Side-chain swaps in a minibinder against an SDR family oxidoreductase

The target is an SDR family NAD(P)-dependent oxidoreductase from Oscillatoriophycideae.

Target sequence: MSKELFDLTGKVAIVTGAARGLGKAIAQGLANAGASVVIADIDYVEAEATARTIGNALALDVDVTVRAACLQLVNQTLTHYGKLDIMVCNAGVDIIKPAEELAENEWDAILMLT

Starting minibinder: GEEERRRYLREYFAPVLINDDERGRRYVIVVERIIYYDDDGPHPRFTLTVYDEDGEPVEEVDVDDEDADLSAEEIVKALLAKISRLFRRR

Backbone model:
Amino acid sequence: MSKELFDLTGKVAIVTGAARGLGKAIAQGLANAGASVVIADIDYVEAEATARTIGNALALDVDVTVRAACLQLVNQTLTHYGKLDIMVCNAGVDIIKPAEELAENEWDAILMLT
Amino acid sequence: GEEERRRYLREYFAPVLINDDERGRRYVIVVERIIYYDDDGPHPRFTLTVYDEDGEPVEEVDVDDEDADLSAEEIVKALLAKISRLFRRR
């Protein structure tokens, strides 16, 4: 029997694009390791359903192509949990396009709050 | 060279930003899929690279062997292991 040594107790994570697919799997893994997880997705209804499945999670809607929305996502996370330790920039990874702005907005949001 | 570049395809997967306030450290974990092509076809491979605040690579780990596609579960395991280790460093 393998022993999982992933201990993220007390950490707060945002996962974008987390309502389904790889993002959901990453969010579930973080929660299983003890983190509090924000399920951030443009599809709020599915994000909320995913958050209920995971447990220690909060659903927030976000359009990562909108810089102000990314900043609000980080602010809402800070208001609710008091910290932000991990940000998984998963939104848009299912699309093979030259639109690098998606990850840039997410990165800018965390840089502006630090 | 140019021939070498034409034999590779690189894709980013889920970049992860780490903010370790306790130690005053920030990292970026970048997961890339590199697909190498030869006469037998495509050979996908995943690599996780950890960069510090200055953009310098401080760790690189192959996630899987060269001949296998990673499942979502394997990608998640590799990410969690790296994230957990970065917060445990003294």
């Amino acid at each position: 029997m393998s022993k999982e040594l992933f201990d993220l107790t007390g950490k707060v994570a945002i996962v974008t694009g987390a309502a389904r697919g790889l993002g959901k799997a990453i969010a579930q893994g973080l929660a299983n390791a003890g983190a509090s997880v924000v399920i951030a997705d443009i599809d709020y209804v599915e994000a909320e359903a995913t958050a209920r499945t995971i447990g220690n999670a909060l659903a927030l809607d976000v359009d990562v192509t909108v810089r102000a929305a990314c900043l609000q996502l980080v602010n809402q996370t800070l208001t609710h949990y008091g910290k932000l330790d991990i940000m998984v920039c998963n939104a848009g990874v299912d699309i093979i396009k030259p639109a690098e702005e998606l990850a840039e907005n997410e990165w800018d949001a965390i840089l502006m709050l630090t | 060279g140019e021939e070498e570049r034409r034999r590779y395809l690189r894709e980013y997967f889920a970049p992860v930003l780490i903010n370790d306030d306790e130690r005053g450290r920030r990292y970026v974990i970048v997961v890339e899929r590199i697909i190498y092509y030869d006469d037998d076809g495509p050979h996908p491979r995943f690599t996780l690279t950890v960069y510090d605040e200055d953009g310098e690579p401080v760790e690189e780990v192959d996630v899987d062997d060269e001949d296998a596609d990673l499942s979502a579960e394997e990608i998640v395991k590799a990410l969690l292991a790296k994230i957990s280790r970065l917060f445990r460093r003294r």

All structures and changes in binding described here come from computation, not measurement.

1. The first mutant of the binder is E11N/K77D/F87W. Strand residue E11 grazes target I96, while on the helix K77 brushes target E4 and F6, and F87 lies against target K11, D85 and I86. Predicted affinity decreases sharply, so the starting design remains the incumbent. W87 keeps the same partners, and N11 and D77 make only glancing contact. The indole may be too bulky for its site, but the charge changes could also be responsible.

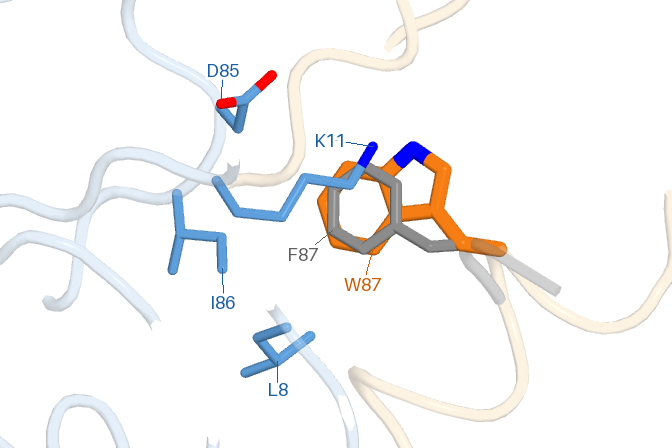
F87W beside target L8, K11, D85 and I86, with the old side chain in gray, the new one in orange and target residues in blue. Dashes in these pictures mark polar contacts in a single prediction; the text goes by what most predictions agree on, which may be fewer bonds.

2. A81S adds a hydroxyl to a helix alanine that rests on target F6. Predicted affinity is essentially unchanged, and the swap is not kept. Serine meets the same ring, suggesting that either small side chain can supply this contact.

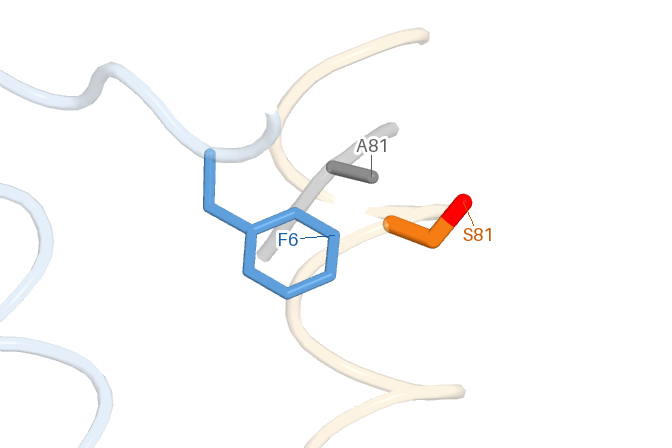
A81S next to target F6.

3. L80K replaces a helix leucine nestled among target F6, G29 and L30. The result is a large decrease in predicted affinity. The mutant cannot be placed on the target with confidence, so its contacts are unknown. The likely problem is that lysine would have to shed the water around its charge to enter a nonpolar patch.

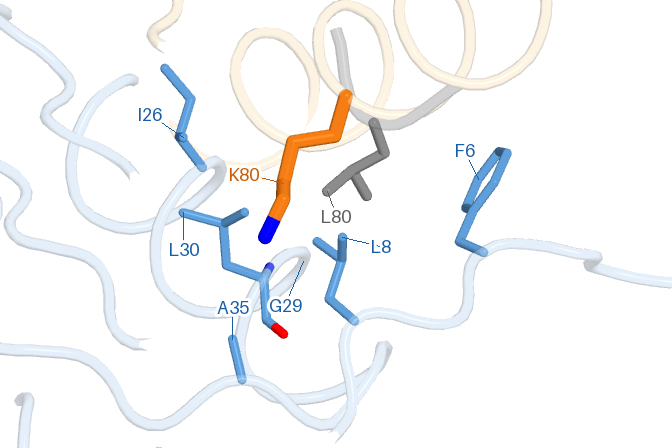
L80K laid onto the incumbent's pose, among target F6, L8, I26, G29, L30 and A35.

4. N19H alters a strand asparagine that hydrogen-bonds to the backbone of target L84, and both touches target D85 and pairs with its backbone. Predicted affinity decreases. H19 holds no stable contact, the binder shifts, and its L17 loses target I110. A rigid imidazole probably cannot sit where the smaller amide does, which would loosen this end of the strand pairing.

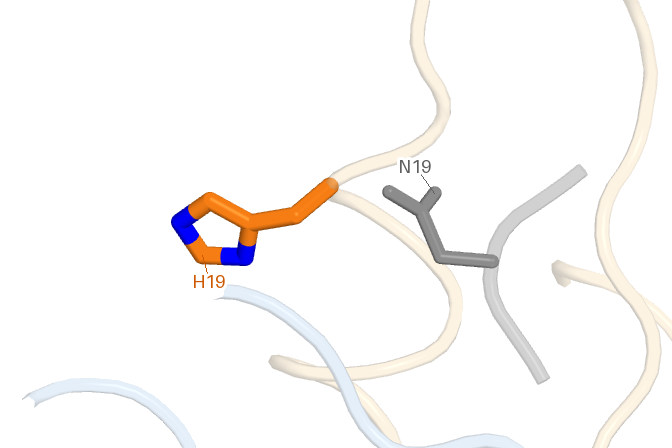
N19H, with the old binder laid onto the new pose and no target residue near enough to draw.

5. I83F puts an aromatic ring on the helix where isoleucine meets target L8 and I86. Predicted affinity falls steeply, and no reliable pose emerges. Both side chains are hydrophobic, so shape is the more plausible explanation: the space between helix and target may be too tight for phenylalanine.

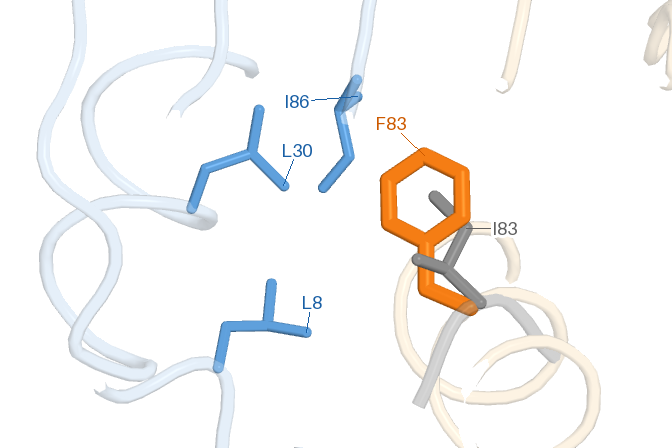
I83F with target L8, L30 and I86.

6. Next comes I18F/S84L/F87W. Binder I18 and F87 share target I86, with F87 also reaching target K11 and D85, while S84 skims target F6, D7 and L8. There is a large decrease in predicted affinity. The modelled pose is too uncertain to give new contacts. Every swap adds bulk around the same region, so crowding is a reasonable guess, though none can be singled out.

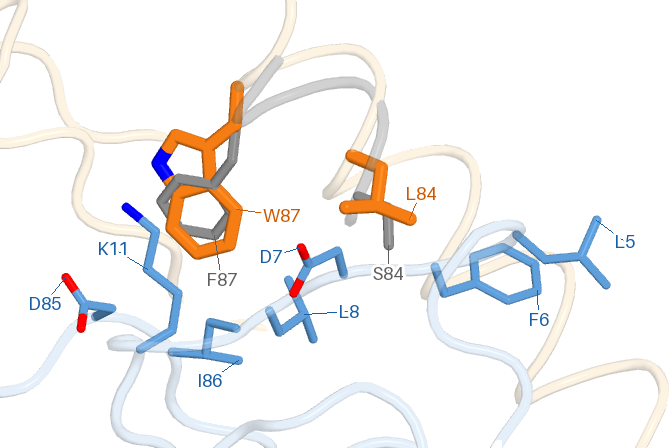
F87W and S84L near target L5, F6, D7, L8, K11, D85 and I86.

7. L17F enlarges a strand residue whose backbone pairs with target M87 and whose side chain contacts target C89, W107 and I110. Predicted affinity increases, and this mutant becomes the incumbent. F17 preserves the backbone bond and now lies against target M87, W107 and I110, while binder R26 gains a hydrogen bond to the backbone of target T114. The broader ring probably covers the hydrophobic surface beside the tryptophan more fully than leucine does.

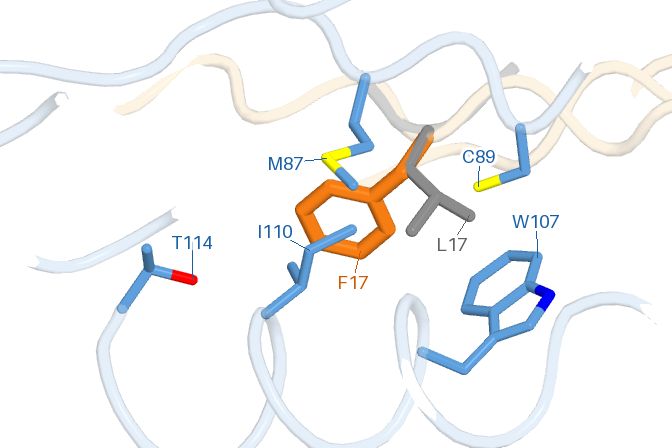
L17F among target M87, C89, W107, I110 and T114.

8. V76E introduces an acid where the helix sits on target A25 and I26. This decreases predicted affinity. E76 retains both neighbours and binder A72 picks up target L22, but binder R26 loses its bond to target T114. A carboxylate is probably costly against these nonpolar side chains, which offer it neither a countercharge nor a hydrogen bond.

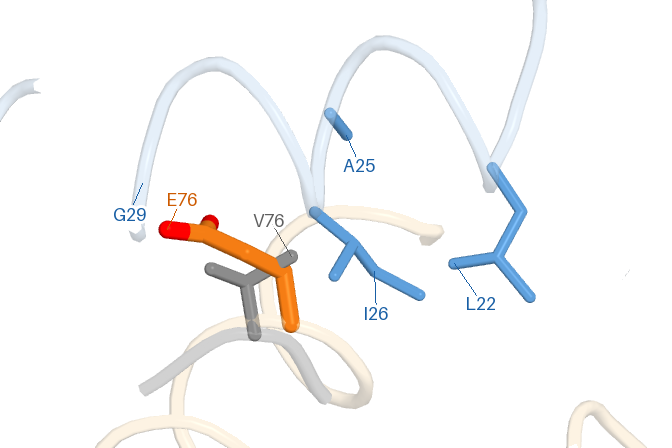
V76E facing target L22, A25, I26 and G29.

9. R26Y/L79V/F87I changes the arginine bonded to target T114, a helix leucine touching target I26, and the phenylalanine over target K11, D85 and I86. Predicted affinity decreases greatly. Y26 trades the hydrogen bond for contact with target W107, V79 has no steady partner, and I87 meets target L8, K11 and I86. Binder S84 gains a bond to the backbone of target L5, while binder I18 loses target I86. The shorter helix side chains may leave the interface underfilled, although their effect cannot be separated from that of R26Y.

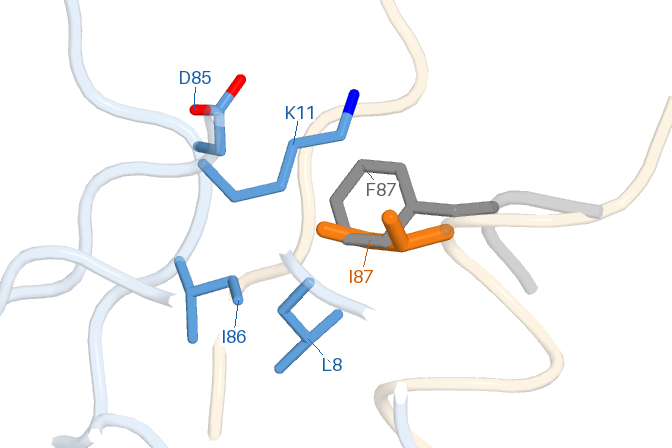
F87I beside target L8, K11, D85 and I86.

10. In R5Y/R7Y/S84T, neither arginine has a lasting target contact, while S84 in this incumbent rests against target F6. Predicted affinity increases, and all three swaps are carried forward with L17F. The tyrosines also lack steady contacts, and T84 only brushes target F6, D7 and L8. Binder F87 gains target L8, whereas binder R26 and V28 lose target T114 and W107, respectively. These contacts do not explain the gain or show which swap provides it.

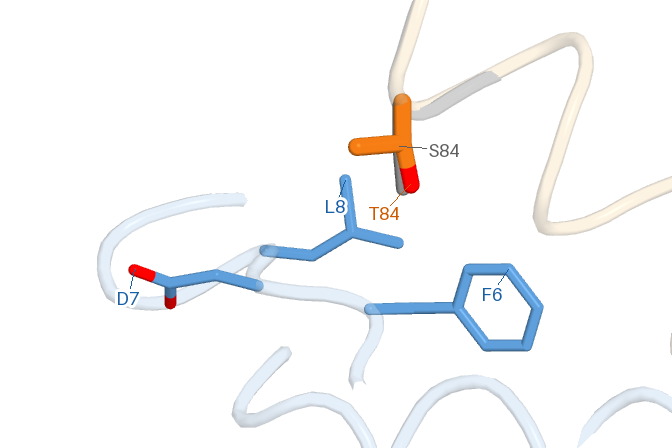
S84T alongside target F6, D7 and L8.

11. G1S/L9I/N19D involves the binder's first residue, which has no regular partner, a leucine on target I96, and the asparagine whose backbone pairs with target D85. A steep decrease in predicted affinity follows. The pose moves, S1 stays unengaged, I9 loses target I96, and D19 keeps the backbone bond. Repulsion between the new aspartate and target D85 is a plausible cause, as is the lost hydrophobic contact.

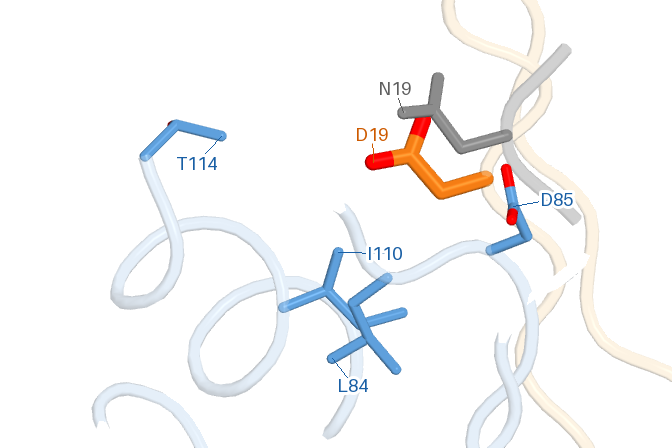
N19D with target L84, D85, I110 and T114.

12. P15T replaces a strand proline that makes a backbone hydrogen bond with target C89 and fits against target C89 and A103. Predicted affinity decreases. T15 keeps the bond but loses the packing, and the binder shifts, bringing its F17 against target M87. Proline is unusual in a strand, but here its ring appears to fill a useful space and may also steady the backbone.

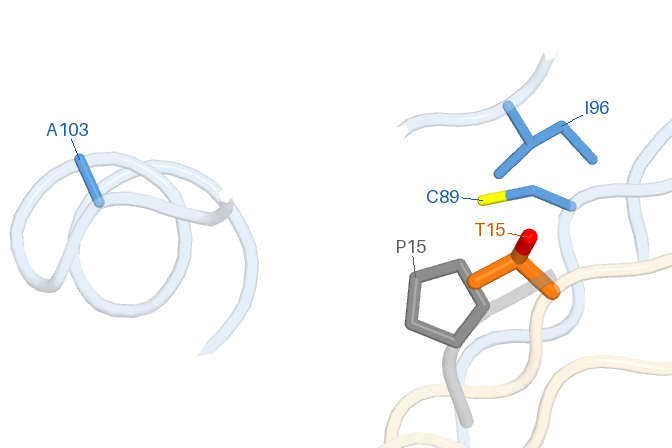
P15T near target C89, I96 and A103.

13. P15T/K77L/L80V combines that swap beside target C89 with two on the helix, where K77 touches target F6 and L80 contacts target F6, G29 and L30. Relative to the incumbent, predicted affinity decreases. L77 and V80 keep those partners, and T15 again retains only its backbone bond. In the shifted pose binder T84 gains target D7, but binder Y12 loses its bond to target N90 and binder I75 leaves target L22. P15T could account for the decrease by itself, and the helix swaps do not rescue it.

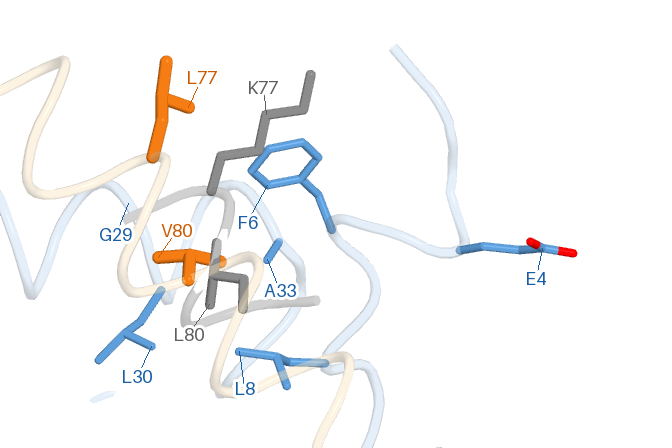
L80V and K77L with target E4, F6, L8, G29, L30 and A33.

14. R6K/L9I/Y12S lies wholly in the first strand. R6 has no persistent contact, L9 touches target I96, and Y12 leans on target L22 while hydrogen-bonding to target N90. The mutant shows decreased predicted affinity. The binder moves, K6 and I9 have no stable partners, and S12 merely grazes target K97. Serine probably lacks the reach to replace tyrosine, though L9I may contribute too.

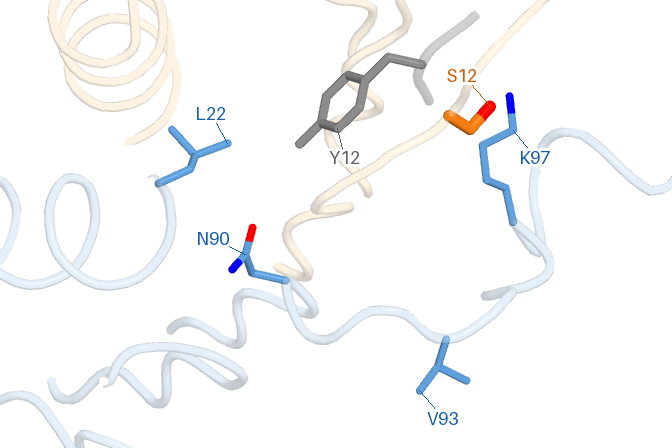
Y12S with target L22, N90, V93 and K97.

15. Y12S/N19D/L80V changes the tyrosine at target L22 and N90, the asparagine at target D85, and the leucine at target F6, G29 and L30. Predicted affinity decreases. D19 and V80 preserve their contacts, but S12 only skims target K97. As the pose shifts, binder F13 takes up target L22 and binder I75 lets it go, while binder V28 and T84 reach target W107 and D7, respectively. These new contacts apparently cannot offset the combined swaps.

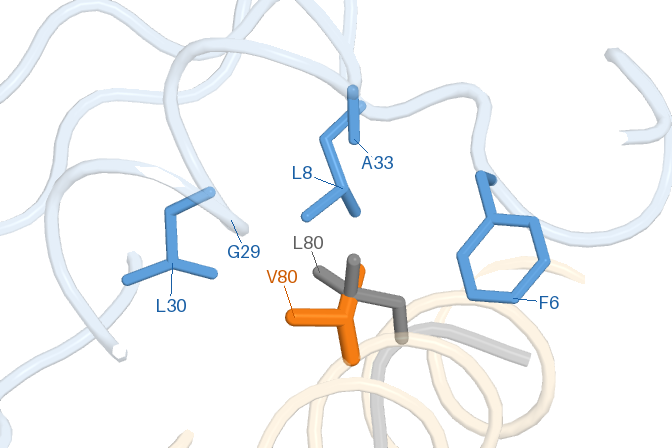
L80V among target F6, L8, G29, L30 and A33.

16. Y12S/F13L/N19D repeats the swaps at target L22, N90 and D85, and also replaces a phenylalanine lying against target E100. Again predicted affinity decreases. S12 just reaches target D94, L13 has no steady contact, D19 keeps its backbone bond, and binder I75 loses target L22. Removing neighbouring aromatic rings probably thins the interface, but the added charge may matter as well.

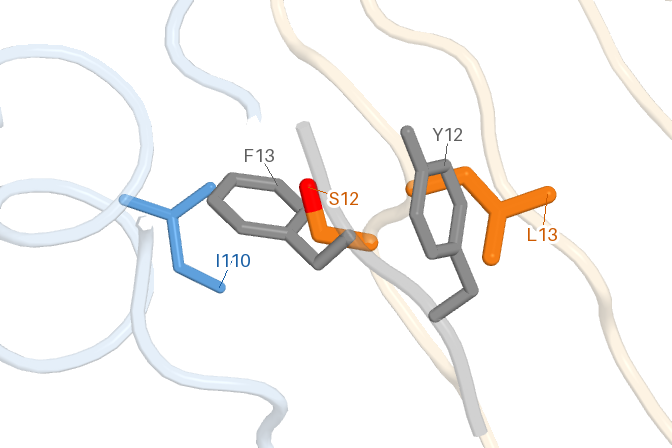
Y12S and F13L, with the old binder laid onto the new pose and target I110 drawn.

17. E11K/V76A/F87I reverses a charge that grazes target V93, trims the valine on target A25 and I26, and replaces the ring on target L8, K11 and I86. Predicted affinity decreases sharply. A76 and I87 keep their neighbours, and K11 lightly touches target V93 through I96. Binder A72 and I83 gain target L22 and L30, respectively, but binder I18 loses target I86, as in the earlier F87I mutant. Smaller side chains may touch the same residues while filling the space less well, though no swap is isolated here.

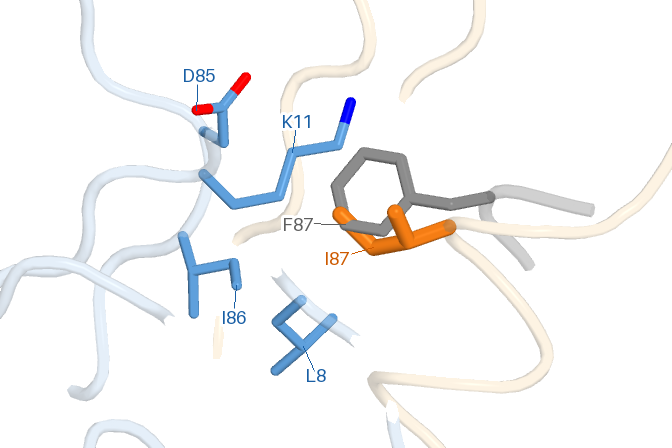
F87I against target L8, K11, D85 and I86.

18. Y12S is now made alone, removing the phenol that contacts target L22 and hydrogen-bonds to target N90. The outcome is a decrease in predicted affinity. S12 makes only marginal contact with target V93, the pose shifts, and binder I75 and F87 lose target L22 and L8, respectively. Tyrosine seems to help seat the whole binder by combining a packing surface with a far-reaching hydroxyl, consistent with the decrease in every mutant carrying Y12S.

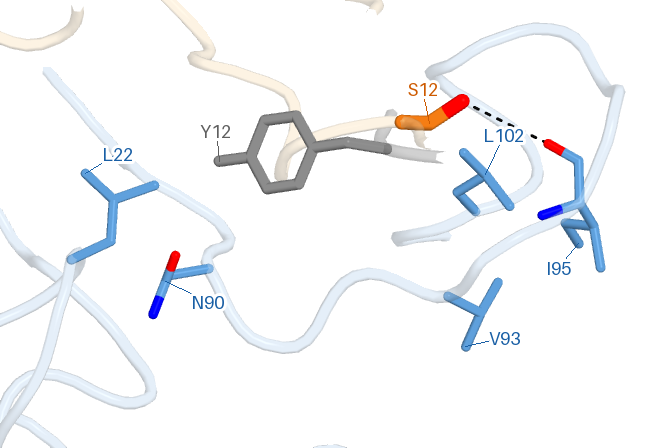
Y12S near target L22, N90, V93, I95 and L102.

19. N19D by itself turns an amide into an acid where the binder's backbone pairs with target D85. Predicted affinity decreases by a large margin. The backbone bond survives, but the binder shifts and its Y12 loses both target L22 and N90. Repulsion from target D85 is a likely reason, and this swap could suffice to explain mutant 11. Mutants 15 and 16 also carry it yet fall less far, so the effects do not appear to add simply.

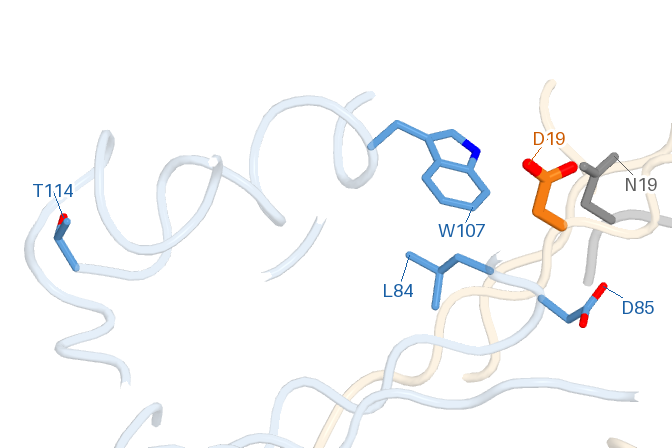
N19D beside target L84, D85, W107 and T114.

The best design is mutant 10, which differs from the start by R5Y/R7Y/L17F/S84T. Its predicted affinity is far higher than that of the starting design, and its interface is modelled with confidence.

Final minibinder: GEEEYRYYLREYFAPVFINDDERGRRYVIVVERIIYYDDDGPHPRFTLTVYDEDGEPVEEVDVDDEDADLSAEEIVKALLAKITRLFRRR

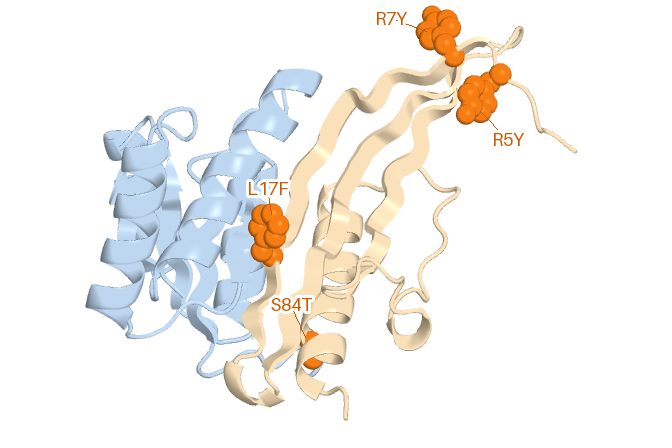
The final complex, with the target in pale blue, the binder in pale orange and the side chains that differ from the start as orange spheres.

The predictions favor a binder that pairs a strand with the backbone of target D85, M87 and C89, here through binder N19, F17 and P15. Position 17 does better with phenylalanine than leucine against target W107 and I110, the only gain traced to a single swap. Proline is preferred to threonine at 15, asparagine to histidine or aspartate at 19, and tyrosine to serine at 12, where it spans target L22 and N90. Binder L9, V16 and I18 add hydrophobic contacts with target I96, V88 and I86. Binder R10 forms a salt bridge with target E100, though its contribution is untested.

On the helix, the predictions favor a closely fitted nonpolar face, with binder V76, L79, L80, I83 and F87 covering target F6, L8, A25, I26, L30 and I86. Position 81 accepts alanine or serine. Phenylalanine is the safer choice at 87, although its replacements appear only alongside other swaps, and Y5, Y7 and T84 are likewise supported only as a set. The changes to avoid are charge at binder 76 or 80, an acid facing target D85, a bulky ring at binder 83, and loss of the binder's rings at 12 and 15.